Substitutions in a minibinder against a platypus C-type lectin domain protein

The binder covers a surface made mostly of loops on C-type lectin domain family 2 member L-like isoform X1 from Ornithorhynchus anatinus. One loop places lysines beside a glutamate, another presents a proline and a serine, and a third carries a methionine among charged residues. The binder is a helical miniprotein of 73 residues. All structures and effects on binding described here are computed, and none has been measured.

Target sequence: MQQPSESRGEKGWGKGIAGLRARCPTCPSEPCPSDAWQYHHRKCYFLSEDQGEWTEGQQSCSSQGASLAVIEDERELATLRKLMFKKECWIGLRKNERYFFWVNGTKLDSKRFQVSDHADCAYITPSTVSTSSCEMRRNWICSCRPFHSSKPIL

Starting binder sequence: GILGIILKLIPLVMKAAQDGKISKEEAANILQALLMTAYEEADPMSPETQAVAESIRTAEEILYKEIKAEKAQ

The two are predicted to dock like this:
Amino acid sequence: MQQPSESRGEKGWGKGIAGLRARCPTCPSEPCPSDAWQYHHRKCYFLSEDQGEWTEGQQSCSSQGASLAVIEDERELATLRKLMFKKECWIGLRKNERYFFWVNGTKLDSKRFQVSDHADCAYITPSTVSTSSCEMRRNWICSCRPFHSSKPIL
Amino acid sequence: GILGIILKLIPLVMKAAQDGKISKEEAANILQALLMTAYEEADPMSPETQAVAESIRTAEEILYKEIKAEKAQ
């Protein structure tokens, strides 16, 4: 039971003219960068198939307009563990001098996350959040905010 | 089972790297594949799987410390 002429469903409430495209030229057709990304809890996530060093993971995420995942609460952590599906993945948390910082600049609240302090770069396992040398090669998780239809350009 | 086999493979991989038969980077890649196998074939939350995973992580840390030391020379 679809709207006429289009797999347009109802998402992305549309304009009128472009018919079923229902989106302005500057608005993305999906809330996330592509269908390789998954949408959960108002964030977009991408699990890499490749492995790389922490900085390579961050560069890869940045090339897609995202970053290594910044985890804000326990529900998000649980979701990421399901998305990892039995892998170990870099996240956007790294030690700078004495303290861990998320890639968005927020200092780690150690009351919310227990992270070992023996190494500089953080990753998620099925059971823990741990740290290791940043040069180890792992899968990674990118996250970004979903696209908004209110982008005013053009 | 599979966890026991993986535990026996860890020291063999490390010895091959120490003997120069494979590079340390290649050894780390093999250990990562063993870790993925343990998670795929066993319960990742079980104490037995976590112990195997920790053994692999310890071996990987040794390799990466040696790689880092070689680059610093």
């Amino acid at each position: 039971m679809q709207q006429p002429s289009e797999s347009r469903g109802e998402k992305g409430w549309g304009k009128g003219i472009a018919g079923l495209r229902a989106r302005c030229p500057t608005c993305p057709s999906e809330p996330c960068p592509s269908d390789a990304w998954q949408y959960h809890h108002r964030k977009c996530y991408f699990l890499s198939e490749d492995q790389g060093e922490w900085t390579e993971g961050q560069q890869s995420c940045s090339s897609q307009g995202a970053s290594l995942a910044v985890i804000e609460d326990e529900r998000e952590l649980a979701t990421l563990r399901k998305l990892m599906f039995k892998k170990e993945c870099w996240i956007g948390l790294r030690k700078n001098e004495r303290y861990f910082f998320w890639v968005n600049g927020t200092k780690l609240d150690s009351k919310r996350f227990q992270v070992s302090d023996h190494a500089d770069c953080a990753y998620i396992t099925p059971s823990t959040v741990s740290t290791s040398s940043c040069e180890m090669r792992r899968n990674w998780i990118c996250s970004c905010r979903p696209f908004h239809s209110s982008k005013p350009i053009l | 089972g599979i966890l026991g086999i993986i535990l026996k493979l860890i020291p063999l991989v490390m010895k091959a790297a120490q003997d120069g038969k494979i590079s340390k980077e290649e050894a780390a890649n093999i250990l990562q594949a063993l870790l993925m196998t343990a998670y795929e074939e066993a319960d990742p939350m079980s104490p037995e799987t976590q112990a195997v995973a920790e053994s692999i992580r310890t071996a990987e840390e040794i390799l990466y410390k040696e790689i880092k030391a070689e680059k610093a020379q």

The starting design meets the target with its second and third helices and the loop between them. Each variant is made from, and compared with, the best design so far, called the baseline.

The first variant has lysine in place of Glu61, a third-helix residue that only grazes target Thr131 and Ser132. Predicted binding is essentially unchanged, and the substitution is not kept. Lys61 forms a salt bridge with target Asp117, but such a pair may gain little over leaving both charges in water.

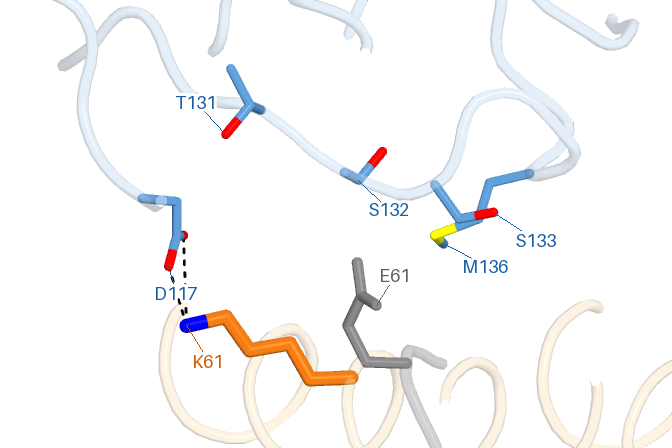
Lysine in place of binder Glu61 near target Asp117, Thr131 and Ser132, with the old side chain gray, the new one orange and target residues blue. These views use one predicted model apiece and draw its polar contacts as dashes; a bond that most other predictions lack is treated as absent in the text.

The next variant has glutamate in place of Tyr39 and histidine in place of Arg57. Tyr39, on the second helix, lies against target Lys86, Glu88 and Pro126 and hydrogen bonds to Glu88, while Arg57, on the third, forms a salt bridge with that same glutamate. The pair is predicted to weaken binding greatly. No reliable complex emerges, plausibly because target Glu88 loses its partners and faces a new negative charge.

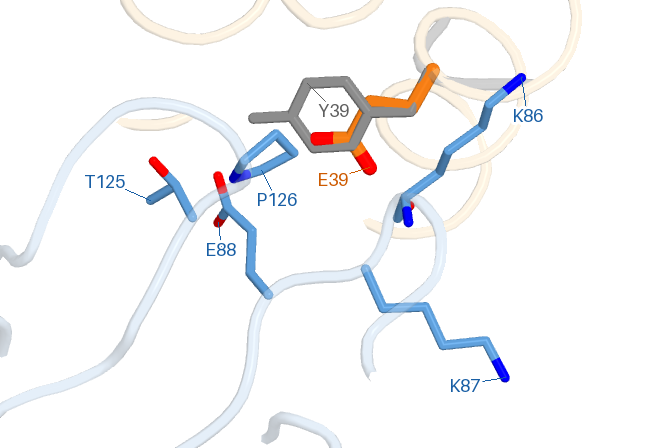
Glutamate in place of binder Tyr39, overlaid on the earlier pose, with target Lys86, Glu88 and Pro126.

Valine in place of Met36 and phenylalanine in place of Glu40 come with glutamate in place of Arg57, the partner of target Glu88. From the second helix, Met36 brushes target Gln51 and Lys87, and Glu40 brushes Lys86. This variant is expected to be a much weaker binder. It cannot be placed with confidence; repulsion from Glu88 is a likely cause, though the other substitutions may contribute.

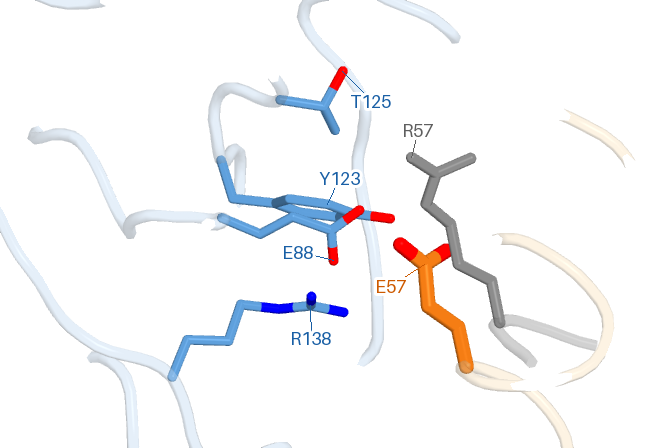
Glutamate in place of binder Arg57, with target Glu88, Tyr123 and Arg138.

Another variant combines asparagine in place of Leu35, histidine in place of Tyr39 and threonine in place of Glu61. Leu35 and Tyr39 both rest on target Glu88, whereas Glu61 is peripheral. The combination is predicted to weaken binding sharply. With no dependable structure to inspect, disrupted packing around Glu88 is only an inference.

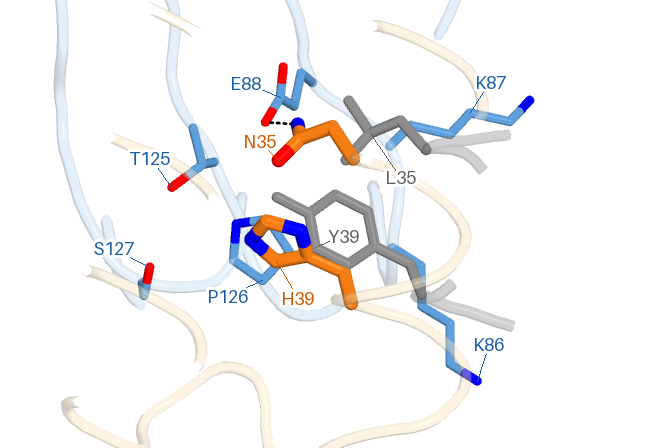
Histidine in place of binder Tyr39 and asparagine in place of Leu35, with target Lys86, Glu88 and Pro126.

Aspartate in place of Tyr39, lysine in place of Glu40 and aspartate in place of Glu61 alter the ring on target Glu88 and the light contacts near Lys86 and Ser132. A far weaker binder is expected, and no binding mode is well defined. Aspartate may be repelled by Glu88, and the new lysine by Lys86.

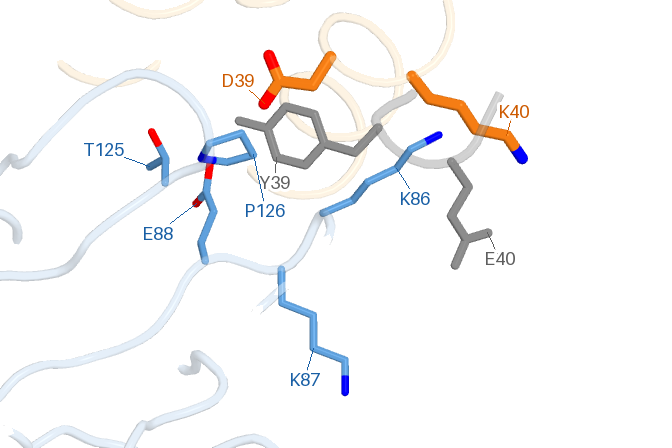
Aspartate in place of binder Tyr39 and lysine in place of Glu40, with target Lys86, Lys87 and Glu88.

Glutamine in place of Met45, a loop residue resting on target Ser127, is paired with lysine in place of Arg57, which bridges to Glu88. The pair is predicted to strengthen binding greatly, and this variant becomes the baseline. Gln45 stays against Ser127 and hydrogen bonds to the backbone of target Pro126. Lys57 leaves Glu88 to hydrogen bond with target Ser130 and the Thr131 backbone while touching Ser132, and binder Glu61 settles against target Met136. Both new side chains appear to suit the exposed polar groups here.

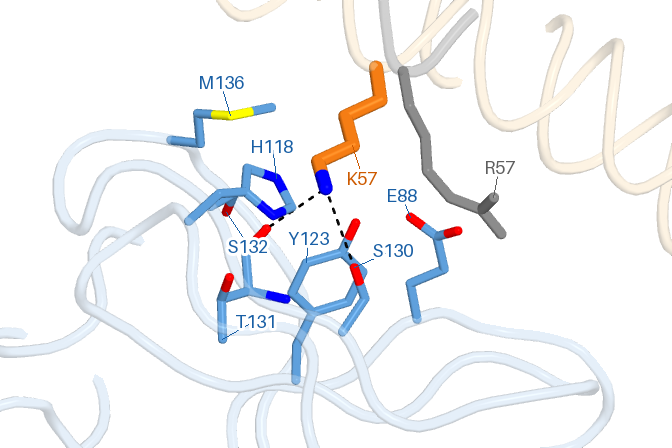
Lysine in place of binder Arg57, with target Glu88, Ser130, Thr131 and Ser132.

Arginine in place of Lys57, which lies along target Ser130 to Ser132, is then combined with arginine in place of Lys71, which has no lasting target contact. The variant is expected to be a weaker binder. Arg57 pairs with target Glu88 and hydrogen bonds to Tyr123, and binder Glu61 bonds to target Ser133, but these gains apparently do not replace what the lysine offered.

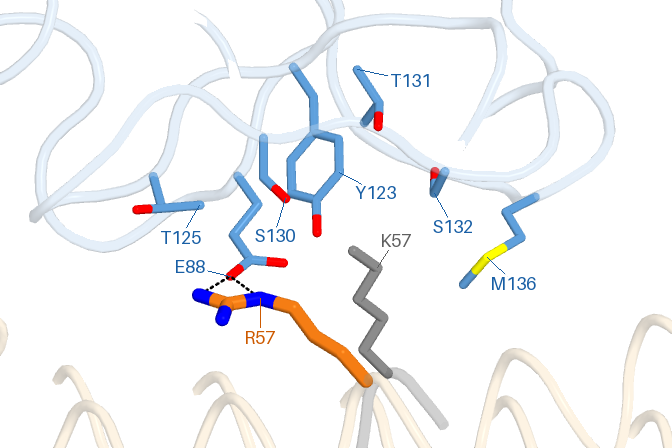
Arginine in place of binder Lys57, with target Glu88, Tyr123 and Ser130.

On its own, arginine in place of Lys57, at the same contact with target Ser130 to Ser132, is predicted to weaken binding. Arginine again turns to target Glu88 and Tyr123. In the binder loop, Pro44 trades target Lys86 for Phe85, and Gln45 slips off Ser127. Lysine is thus preferred in this background, perhaps because its compact amino group fits the serine patch without disturbing the loop.

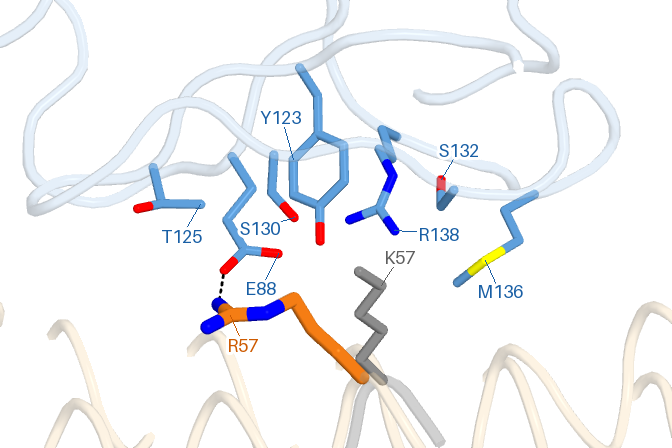
Arginine in place of binder Lys57, with target Glu88, Tyr123 and Arg138.

Arginine in place of Lys57 next appears with glutamate in place of Met36 and glutamine in place of Tyr64. In the baseline, Met36 leans on target Lys87, and Tyr64, on the third helix, covers Met136 and Arg137. This variant is expected to be a stronger binder, and all three substitutions enter the baseline. Glu36 forms salt bridges with target Lys86 and Lys87, and binder Glu40 now pairs with Lys86 and touches Phe85. Gln64 keeps the tyrosine's neighbors, while Arg57 engages target Glu88 and Tyr123, close to the like charge of Arg138. Since arginine alone was unfavorable, charge matching at the lysines is the likeliest source of the gain, although Gln64 may share in it.

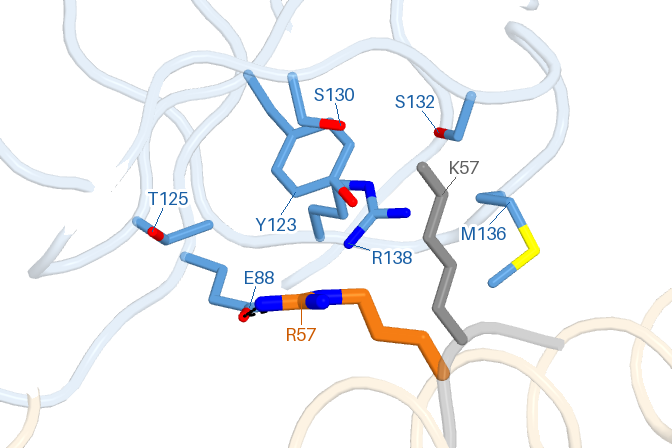
Arginine in place of binder Lys57, with target Glu88, Tyr123, Met136 and Arg138.

A further variant has arginine in place of Tyr39, serine in place of Glu40 and arginine in place of Gln50. The first two positions contact the target's Lys86 loop, and Gln50, on the third helix, rests on Ser127. These substitutions are predicted to weaken binding severely. No trustworthy complex results, possibly because the aromatic ring is lost and the binder turns more positive opposite the target lysines.

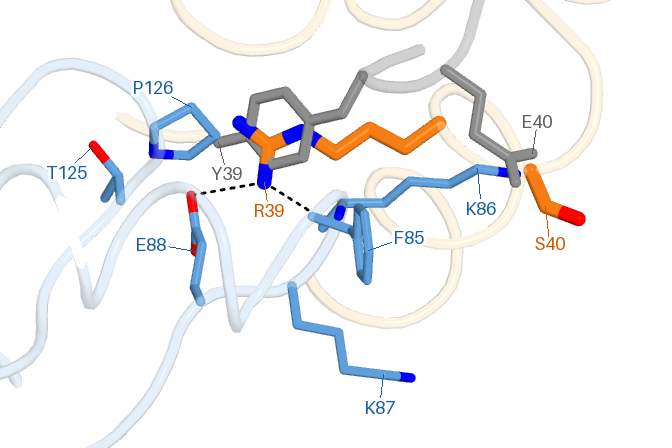
Arginine in place of binder Tyr39 and serine in place of Glu40, with target Phe85, Lys86 and Glu88.

Leucine in place of Tyr39, the hydrogen bond partner of target Glu88, accompanies tyrosine in place of Glu60, which skims Met136 from the third helix. The variant is expected to be a much weaker binder, and its position on the target is uncertain. Leucine offers neither a flat ring nor a hydroxyl, though the added bulk at position 60 could also matter.

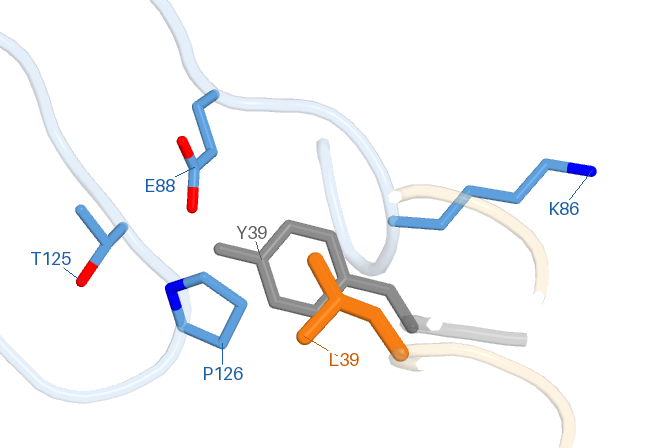
Leucine in place of binder Tyr39, with target Lys86, Glu88 and Pro126.

Threonine in place of Gln50, which lies against target Ser127, is predicted to weaken binding greatly. The shorter, branched side chain hardly reaches Ser127. Farther away, binder Gln32 parts from target Gln51, and binder Glu36 loses its bridge to Lys86 and its packing against Lys87, suggesting a shift in how the whole binder sits.

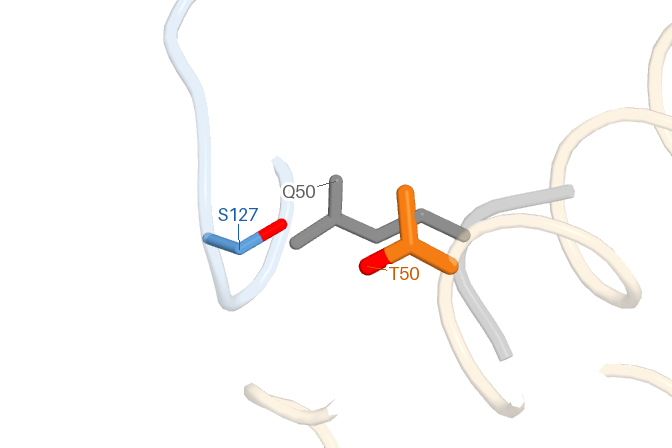
Threonine in place of binder Gln50, with target Ser127.

Serine in place of Glu40, arginine in place of Gln50 and glutamate in place of Arg57 change the partners of target Lys86, Ser127 and Glu88, respectively. A far weaker binder is expected. Arg50 takes over the salt bridge to Glu88, but Glu57 puts a negative charge beside that residue, and binder positions 36 and 40 no longer bridge to Lys86. The repulsion and losses probably outweigh the new pairing.

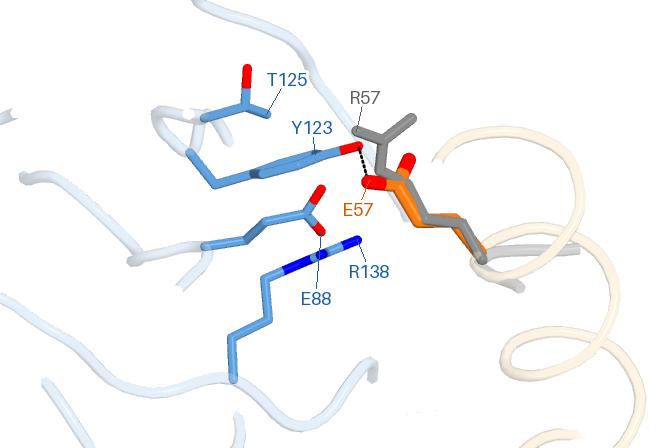
Glutamate in place of binder Arg57, with target Glu88, Tyr123 and Thr125.

Asparagine in place of Gln45 shortens the side chain that bonds to the target Pro126 backbone and touches Ser127. Predicted binding stays about level, and the baseline stands. Asn45 makes only glancing contact and binder Gln50 leaves Ser127, but a new hydrogen bond from the binder's Pro44 backbone to Ser127 may compensate.

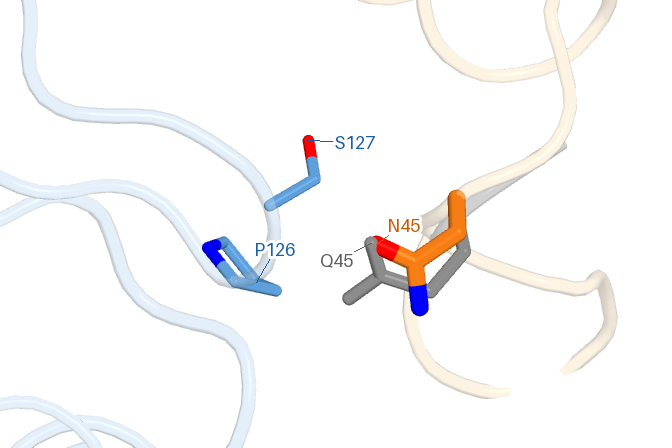
Asparagine in place of binder Gln45, with target Pro126 and Ser127.

Histidine in place of Tyr39 and serine in place of Glu40 alter neighbors that together cover target Phe85, Lys86, Glu88 and Pro126. The pair is predicted to weaken binding. His39 reproduces the tyrosine's contacts, including the hydrogen bond, but Ser40 scarcely meets Lys86, and binder Glu36 and Gln32 lose contacts too. The smaller side chains may seat the second helix less well.

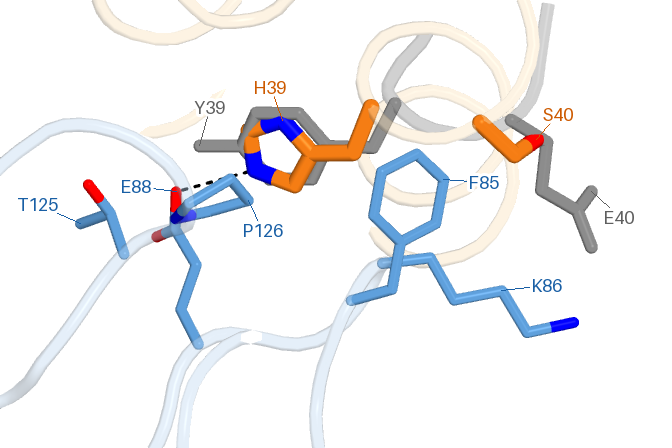
Histidine in place of binder Tyr39 and serine in place of Glu40, with target Phe85, Lys86 and Glu88.

Lysine in place of Glu60 reverses a charge that only skims target Met136. The variant is expected to be a stronger binder and becomes the baseline. The contacts do not explain this: Lys60 merely grazes target Met136 and Arg137, and binder Gln32 loses a hydrogen bond to target Gln51.

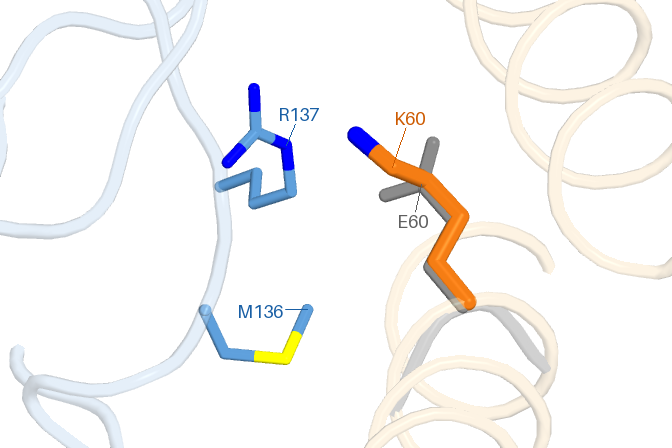
Lysine in place of binder Glu60, with target Met136 and Arg137.

Alanine in place of Glu40 trims a residue that touches target Phe85 and pairs with Lys86. Binding is predicted to be about the same, and glutamate is retained. Alanine still contacts both residues, so this salt bridge seems dispensable, as does the hydrogen bond from binder Arg57 to target Tyr123, which also disappears.

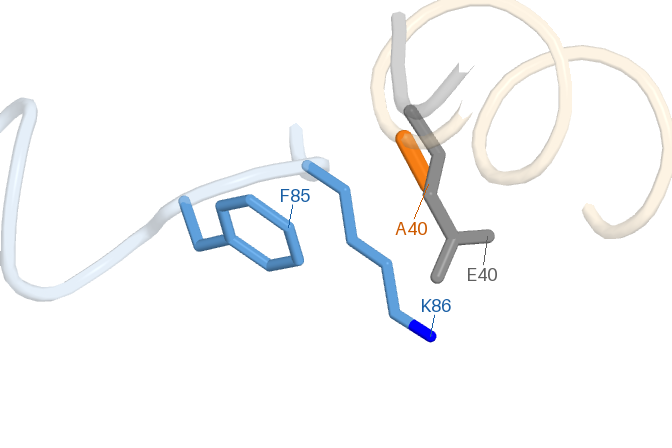
Alanine in place of binder Glu40, with target Phe85 and Lys86.

Alanine in place of Gln32, aspartate in place of Pro44 and serine in place of Glu61 change residues resting on target Gln51, Pro126 and Met136, respectively. Together they are predicted to weaken binding greatly. Ala32 nearly loses Gln51, while Ser61 stays on Met136. Asp44 bridges to target Lys86, but binder Glu36 and Glu40 lose contacts there. Competition for that lysine or a looser loop could be responsible.

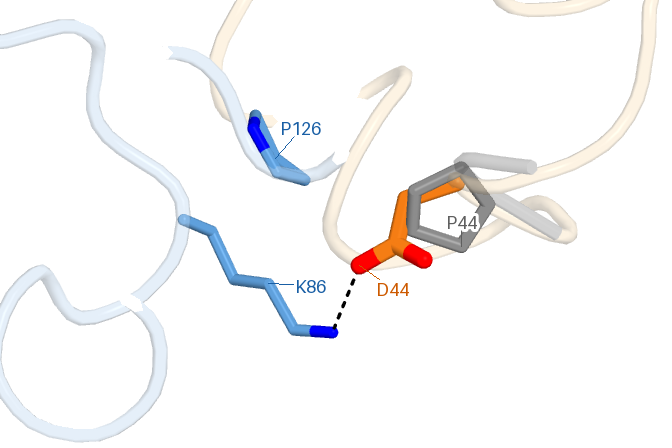
Aspartate in place of binder Pro44, with target Lys86 and Pro126.

Phenylalanine in place of Leu35, which sits against target Glu88, is expected to give a much weaker binder. No convincing complex is found, suggesting that the ring is too bulky for the space leucine fills.

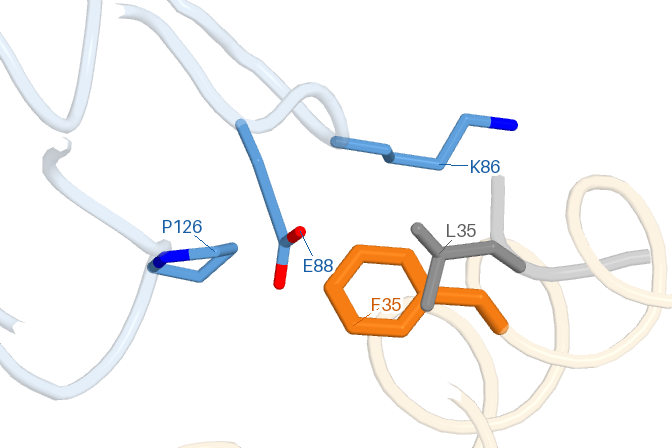
Phenylalanine in place of binder Leu35, with target Lys86, Glu88 and Pro126.

The best design carries glutamate in place of Met36, glutamine in place of Met45, lysine in place of Glu60 and glutamine in place of Tyr64, with position 57 back to arginine. It is expected to be a far stronger binder than the starting design. In its confidently modelled interface, Gln64 also hydrogen bonds to the backbone of target Glu135, and binder Lys68 pairs with target Glu53.

Final binder sequence: GILGIILKLIPLVMKAAQDGKISKEEAANILQALLETAYEEADPQSPETQAVAESIRTAKEILQKEIKAEKAQ

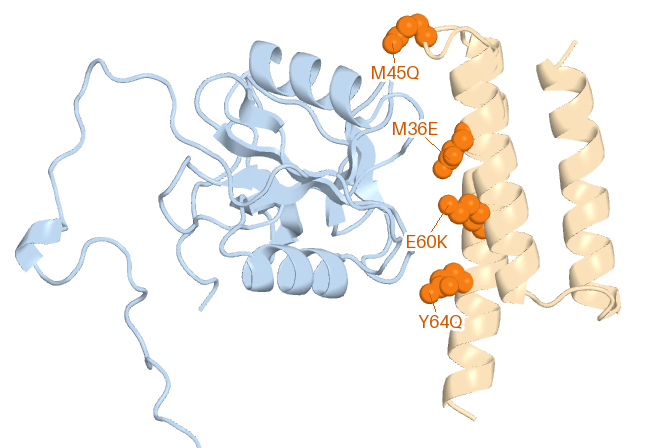
The final complex, with the target pale blue, the binder pale orange and side chains that differ from the start as orange spheres.

The predictions favor an interface built around target Glu88, with leucine at binder position 35, tyrosine at 39 and a positive residue at 57. Arginine there pairs with Glu88, although lysine, reaching the nearby serines, does better in the direct comparison. Glutamate at 36 appears to suit the target lysines, while glutamine at 50 and an amide at 45 suit the Pro126 and Ser127 loop. Lysine is favored at 60 for unclear reasons, glutamine is accommodated at 64, and position 40 accepts alanine. The predictions disfavor phenylalanine at 35 and threonine at 50. They also disfavor every variant that replaces Tyr39 or puts an acid at 57, though those changes appear only alongside others.